# Nanobody substitutions against a HIT domain-containing protein

The site on this HIT domain-containing protein from Streptosporangiales poses a mixed chemical problem. Aromatic and aliphatic side chains lie among charged residues and exposed backbone, so a binder must cover nonpolar surface while satisfying the polar groups around it. All structures here are modeled, and every effect on binding is a prediction rather than a measurement.

Target sequence: MIADCFLCRSAAGADDIPWTDRPLWLDPRCGVVLPGMGGLSPGYLLLAPIRHVHSLRTAVASDRSERDFREFVAEVLDFLVRRHGDLTYWEHGGASTENLLPRSACIDHAHLHIVPGFHDLPRPPACQSFPDLASALSDNPEDGAPYLLLGHHKGPCHVGADIGRSQYYRREWAKILGKPDHWDYLVTEDGTNTMRTIDSFFPHRA

Starting nanobody sequence: EVQLVESGGGLVQAGGSLRLSCVASGILSSANMMAWYRQPPGNERDWVATITSKFTYYADSVKGRFTVSRDNAKNTLYLQMNSLEPEDTATYYCWDLIKEIWGQGTLVTVSS

Backbone model:
Amino acid sequence: MIADCFLCRSAAGADDIPWTDRPLWLDPRCGVVLPGMGGLSPGYLLLAPIRHVHSLRTAVASDRSERDFREFVAEVLDFLVRRHGDLTYWEHGGASTENLLPRSACIDHAHLHIVPGFHDLPRPPACQSFPDLASALSDNPEDGAPYLLLGHHKGPCHVGADIGRSQYYRREWAKILGKPDHWDYLVTEDGTNTMRTIDSFFPHRA
Amino acid sequence: EVQLVESGGGLVQAGGSLRLSCVASGILSSANMMAWYRQPPGNERDWVATITSKFTYYADSVKGRFTVSRDNAKNTLYLQMNSLEPEDTATYYCWDLIKEIWGQGTLVTVSS
Repeated sequence: MIADCFLCRSAAGADDIPWTDRPLWLDPRCGVVLPGMGGLSPGYLLLAPIRHVHSLRTAVASDRSERDFREFVAEVLDFLVRRHGDLTYWEHGGASTENLLPRSACIDHAHLHIVPGFHDLPRPPACQSFPDLASALSDNPEDGAPYLLLGHHKGPCHVGADIGRSQYYRREWAKILGKPDHWDYLVTEDGTNTMRTIDSFFPHRA
Repeated sequence: EVQLVESGGGLVQAGGSLRLSCVASGILSSANMMAWYRQPPGNERDWVATITSKFTYYADSVKGRFTVSRDNAKNTLYLQMNSLEPEDTATYYCWDLIKEIWGQGTLVTVSS
């Protein structure tokens, strides 16, 4: 566990974490789901392995947990798709970025970004396509190069080379929302989206 | 197969307290995500509270009055209900959010 990594602290279930980093779903054998600070839209979630590794492909390749990490991911996506019909997700795999305080806390802990619904984000350049997320995460080239990953639960998953733009898909998502400057977590966060995310995660009617 | 059995319901005066129990048998959800829902007479089931690992979440209507907790050694989920109001009258169900399994429910009636 890396003491100043907010994902490590959330995964450990630490008592003194910000309310935005409290786990909505915690399996201490596998991983964690949380809103995180700076959620751009209702339903915006992060899914991370318990272990501090630098990409989800590494999390799968080095998985020694009692529960298969891919099974955890599939269970979470199935849970979310039952509520939203489809999901759009992305990862900036293997990327290490210099961060500003307070968001300079370690973000090189691998995580998947998930938003409700189908959204037509740009594919990674020169990408390879996989039938699903599990297949894309199981393909782990020996060079360990950073990558961009984009997919939909009811569609293929695309993986391409990292193009060197920090928070690339977060920036693209902010454009789709009509708020192109809001990708920067230092700009704004009033908690409204996070509250709506929590409310949508726990179904009000069943 | 998982089965959920609620108990502890009954008739209580407004302002009173009750503690509901939900005993689980069989294999529980790997995430330990359990919830309480309630169905007022003639209405749909509404969410009351959820416990996931060690964090709790509450509907606005019950915050500060209800407390959800869990005893893993007994495979039991609890709902402590304080300062009960007539609007809390409902059948209360426990729910495994992941497996989508309901208990049979326990009736709570709050009289004025």

Numbering is sequential along each chain, with no antibody scheme applied. In the starting model, the nanobody's CDR2 lies along the target's G13, D15 and R22 to L26. CDR1 and CDR3 meet the target's W25 and the helix bearing E75, F79 and R82, while the framework engages the target's tail, F202 to A206. Each trial modifies the best design so far and is compared with it.

## Trial 1: F55K

F55K, in CDR2, is predicted to bind far worse. The binder's F55 rests against the target's G13, R22 and P23, whereas the lysine variant has no reliable modeled position. A flexible cation is probably a poor substitute for a flat ring, especially beside an arginine.

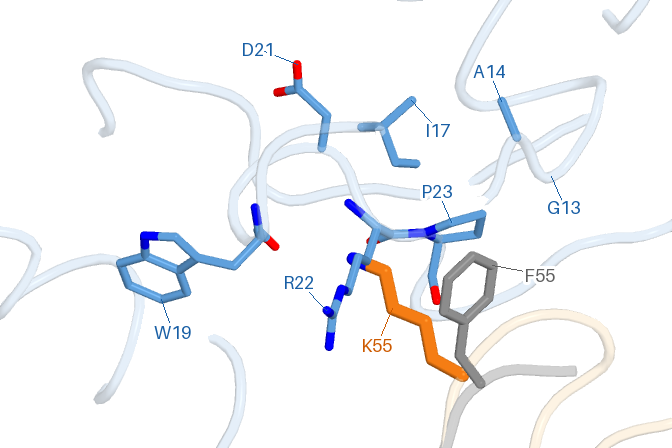
F55K overlaid on the earlier pose near target G13, R22 and P23, with the old side chain gray, the new one orange and target residues blue. Each close-up shows one of several predicted models, with close polar atoms joined by dashes; the text goes by what most predictions agree on, which may be fewer bonds.

## Trial 2: T52D and S53R

Together, T52D and S53R in CDR2 are predicted to bind much worse. The binder's T52 touches target L24 and hydrogen-bonds to its backbone, and S53 touches target L26. The variant cannot be placed with confidence. Charges may be unwelcome against these leucines, although neither substitution can be blamed individually.

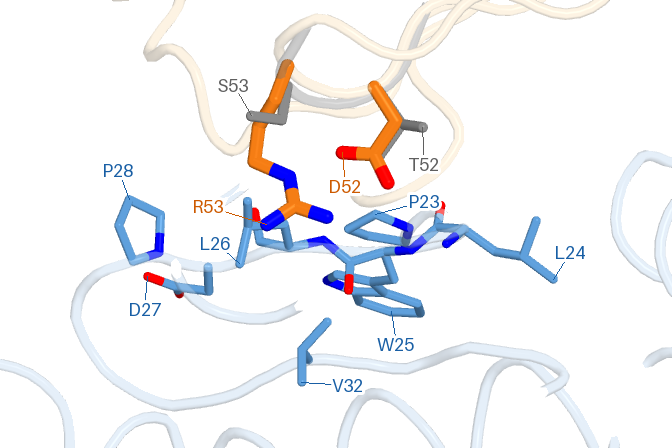
T52D and S53R overlaid on the earlier pose beside target L24, W25 and L26.

## Trial 3: I98W

With I98W in CDR3, predicted binding is far worse. The isoleucine lies against the target's W25 and E75, and its backbone hydrogen-bonds to R82. Tryptophan yields no dependable complex, perhaps because its broad ring does not fit a space suited to a compact, branched side chain.

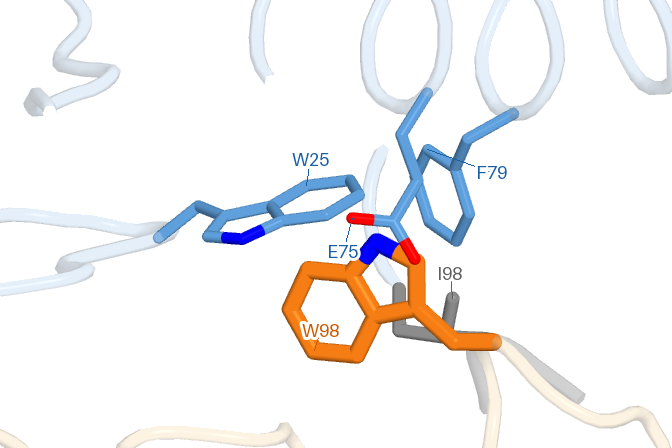
I98W overlaid on the earlier pose among target W25, E75 and F79.

## Trial 4: S30N and M33P

The CDR1 pair S30N and M33P is predicted to bind better, and both are carried forward. Binder position 30 gives up its hydrogen bond to target R67 and keeps no persistent contact. Where methionine reached the target's W25, F79 and F201, proline touches only W25, but the binder's L97 now meets F79 and F201. Proline may stiffen the loop and leave room for CDR3, though the contribution of each substitution is unresolved.

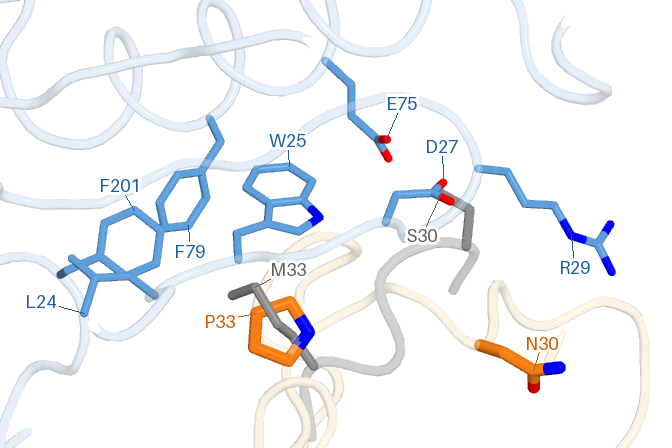
S30N and M33P with target W25, D27, F79 and F201.

## Trial 5: Y57N

Y57N, in CDR2, is predicted to bind far worse. The binder's tyrosine spans the target's L24, I198 and F202 and hydrogen-bonds to the backbone of P23. With asparagine, the binding geometry is uncertain. A small amide can form hydrogen bonds but presumably cannot cover this nonpolar patch.

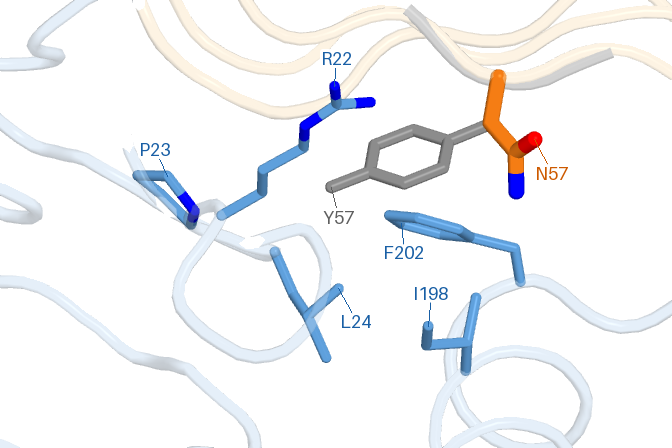
Y57N overlaid on the earlier pose near target P23, L24, I198 and F202.

## Trial 6: I98H

Predicted binding is much worse with I98H. In the best design so far, the binder's I98 contacts target F79 as well as W25 and E75. Histidine gives no trustworthy arrangement, suggesting that a polar, planar ring cannot replace aliphatic contact with these aromatic residues.

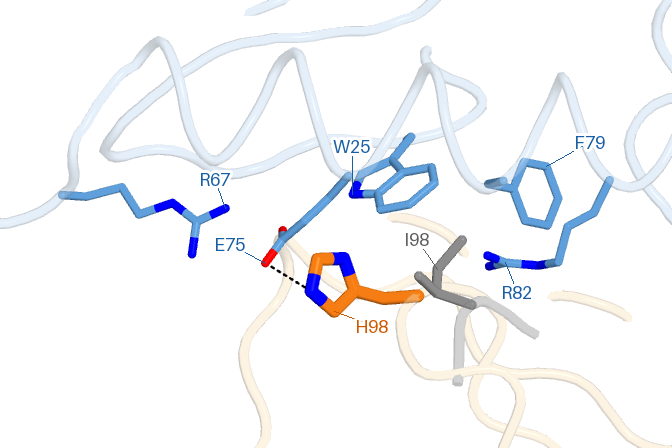
I98H with target W25, E75, F79 and R82.

## Trial 7: F55N

The F55N variant is predicted to bind far worse. The binder's phenylalanine now touches target I17 in addition to G13, R22 and P23, and without it the modeled placement is unreliable. Asparagine is neutral, so lysine's charge is unlikely to be the whole explanation at this position.

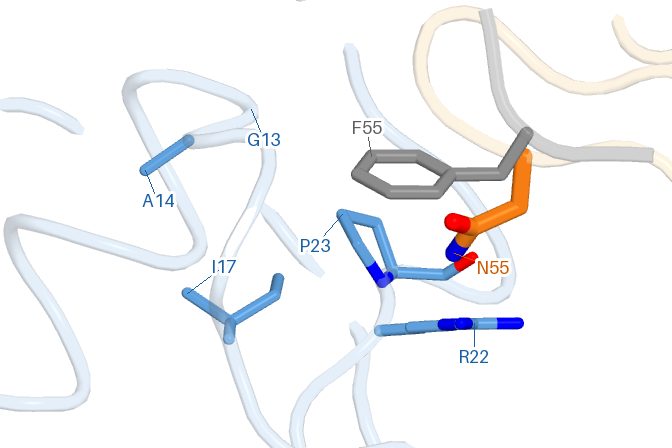
F55N overlaid on the earlier pose near target G13, I17, R22 and P23.

## Trial 8: F55T

For F55T, the prediction is much worse binding. No convincing complex emerges once the binder's ring is removed from the target's G13, I17, R22 and P23. Threonine offers a methyl group but probably too little surface to bridge these loop residues.

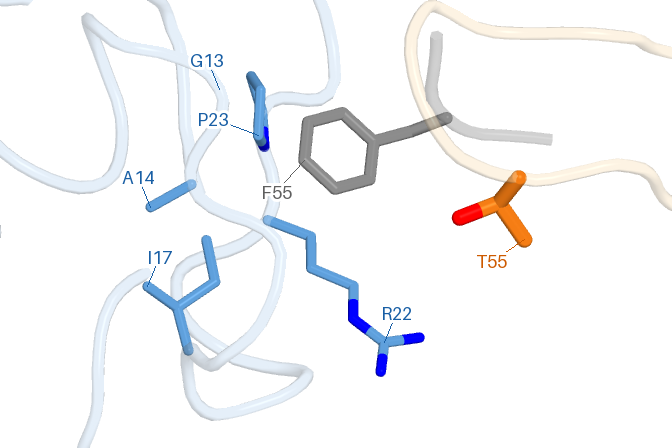
F55T with target G13, I17, R22 and P23.

## Trial 9: S29G and T50Q

Combining S29G in CDR1 with T50Q in CDR2 gives a design predicted to bind worse. Glycine grazes target R29, where serine had no stable contact, and glutamine touches target F202 as threonine did. The binder's Y37 gains contact with target H204, but its W47, T52 and W57 precursor Y57 lose hydrogen bonds to the backbone of target H204, L24 and P23, respectively. The longer glutamine may shift the interface, but an effect of glycine cannot be excluded.

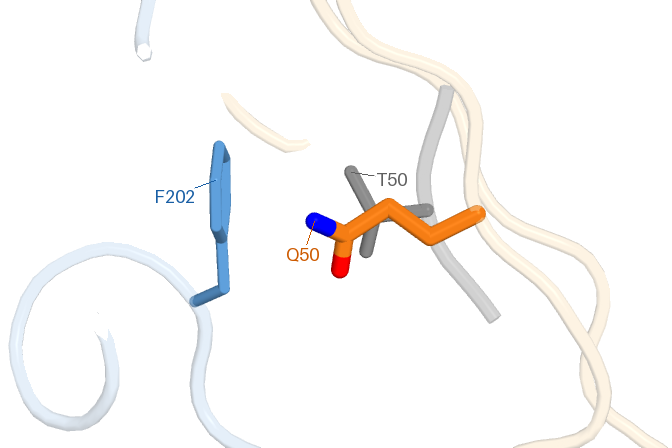
T50Q beside target F202.

## Trial 10: Y57G

Y57G is predicted to bind far worse. Glycine removes the binder side chain that covers target L24, I198 and F202 and bonds to P23, and the variant's position is poorly defined. As with asparagine, lost nonpolar coverage is a plausible cause.

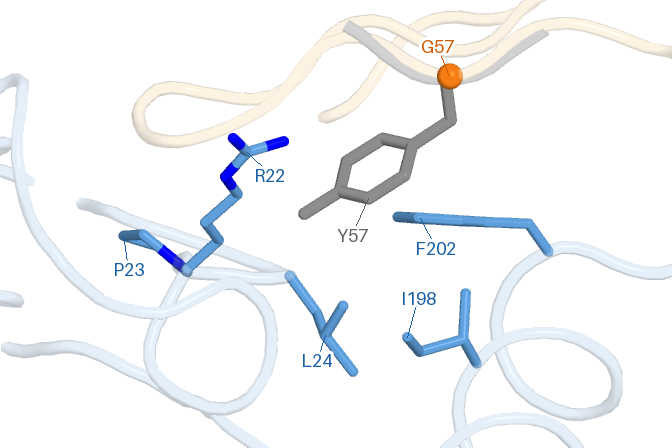
Y57G overlaid on the earlier pose near target P23, L24, I198 and F202.

## Trial 11: Y57W

Y57W is predicted to bind better and joins the best design so far. Tryptophan retains the target's L24 and F202 and adds R22, while giving up I198 and the hydrogen bond to P23. The binder's T52 also gains contact with target W25. Read alongside asparagine and glycine, this suggests that aromatic surface matters more here than tyrosine's hydrogen bond.

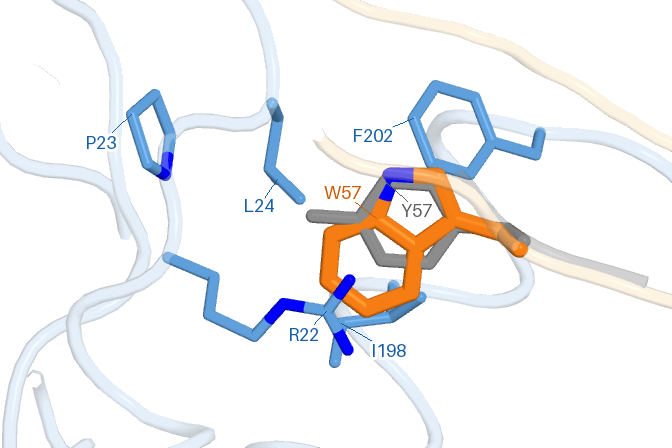
Y57W with target R22, P23, L24, I198 and F202.

## Trial 12: S29G and F55H

When S29G accompanies F55H, the nanobody is predicted to bind much worse. Before the change, the binder's S29 only brushes target R29, while F55 covers target G13, I17, R22 and P23. The variant has no credible docked arrangement. Histidine's smaller, more polar ring is the likelier cause, given the other results at position 55, but the pairing leaves this unproven.

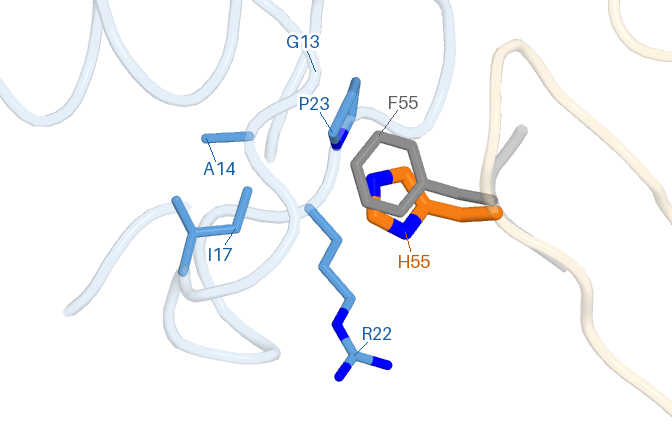
F55H with target G13, I17, R22 and P23.

## Trial 13: E100Y

The CDR3 substitution E100Y is predicted to bind far worse. Glutamate forms a salt bridge with target R82, whereas tyrosine makes no lasting target contact. The binder's T56 also loses its backbone hydrogen bond to target R22, and W57 loses contact with that arginine. The charge pair may therefore help hold the wider interface in place.

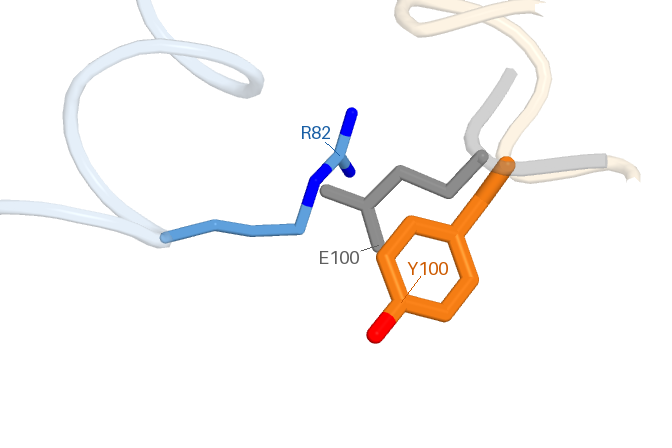
E100Y beside target R82.

## Trial 14: F55R

Binding is predicted to be far worse for F55R. The phenylalanine's contacts with target G13, I17, R22 and P23 give way to an uncertain placement. Arginine has a planar end group, but it is charged and flexible, and seems unable to stand in for a nonpolar ring.

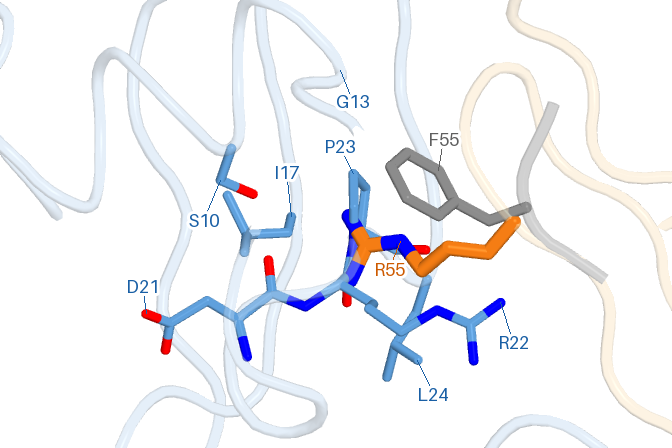
F55R overlaid on the earlier pose near target G13, I17, R22 and P23.

## Trial 15: F55M

F55M is predicted to bind much worse. Methionine preserves the nonpolar character that phenylalanine presents to target G13, I17, R22 and P23, yet produces no reliable complex. Hydrophobicity alone appears insufficient, and the ring's flat, rigid shape probably matters too.

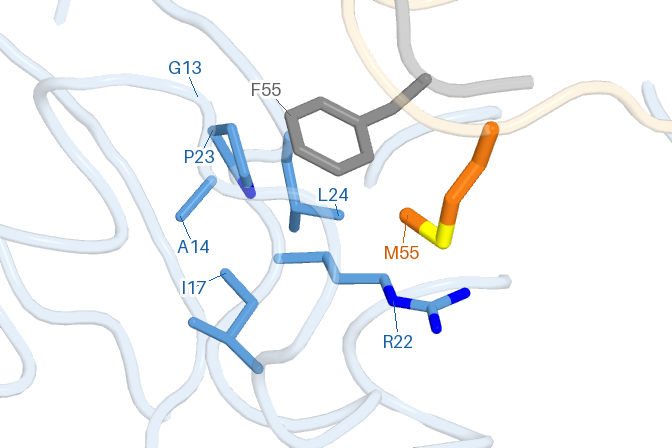
F55M with target G13, I17, R22 and P23.

## Trial 16: I98K

I98K gives far worse predicted binding. Lysine forms a salt bridge with target E75, but approaches the like-charged R67 and abandons isoleucine's contacts with W25, F79 and R82. The binder's Y37 trades target A206 for P203 and H204, its D46 loses the salt bridge to target R205, and its T56 loses the hydrogen bond to target R22. The new charge pair apparently cannot compensate for the lost nonpolar fit and these wider shifts.

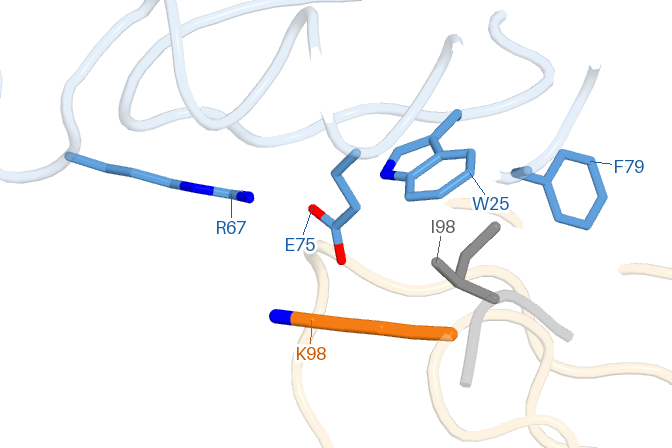
I98K with target W25, R67, E75 and F79.

## Trial 17: L97V

L97V, in CDR3, is predicted to bind better and is retained. Leucine touches the target's F79, F201 and F202, while valine keeps only F202, which the binder's P33 now also reaches. The shorter side chain may let neighboring residues settle more closely, although the contacts alone do not explain the gain.

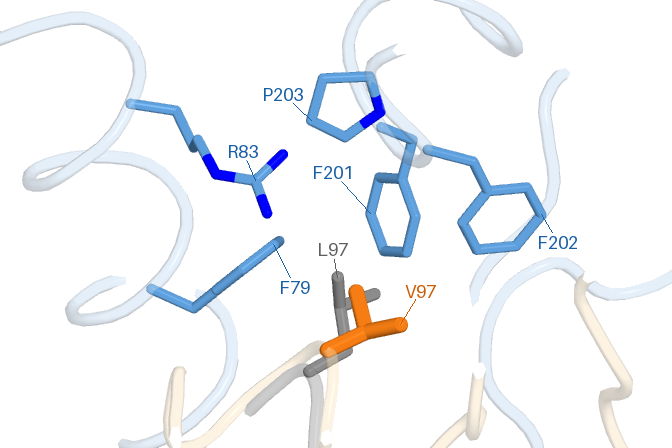
L97V with target F79, F201 and F202.

## The resulting design

The best design overall carries S30N, M33P, Y57W and L97V. It has a confidently modeled interface and is predicted to bind far better than the starting nanobody.

Final sequence: EVQLVESGGGLVQAGGSLRLSCVASGILSNANPMAWYRQPPGNERDWVATITSKFTWYADSVKGRFTVSRDNAKNTLYLQMNSLEPEDTATYYCWDVIKEIWGQGTLVTVSS

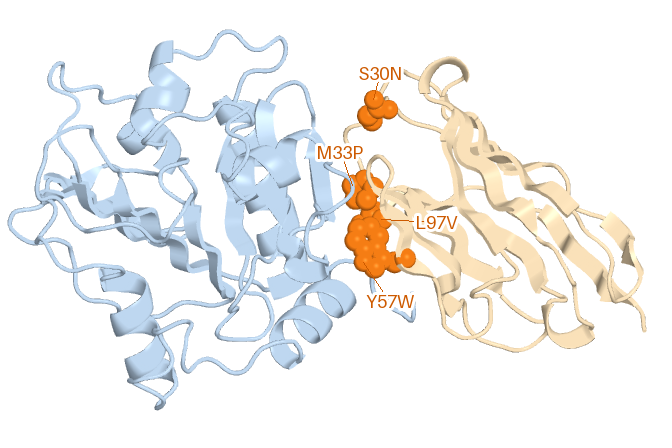
The final complex, with the target pale blue, the binder pale orange and side chains that differ from the start as orange spheres.

## What this target wants from a binder

The predictions favor large aromatic side chains in CDR2: phenylalanine at binder position 55, against target G13, I17, R22 and P23, and tryptophan at 57, against target R22, L24 and F202. Around the target's W25, F79, F201 and F202, they favor compact nonpolar residues, namely isoleucine at 98, valine at 97 and proline at 33, the last tested only together with asparagine at 30.

Glutamate is favored at binder position 100, where it pairs with target R82 and R83 in the final model. That model also retains salt bridges from the binder's K54 to target D15 and from its E44 and D46 to target R205, along with hydrogen bonds from its Y37 and W47 to the backbone of the target's tail. These positions were not varied.

The predictions argue against polar, charged or flexible replacements at binder position 55, small residues at 57, rings or positive charge at 98, and loss of the acid at 100. With less certainty about the individual substitutions, they also favor keeping the small, neutral T50, T52 and S53.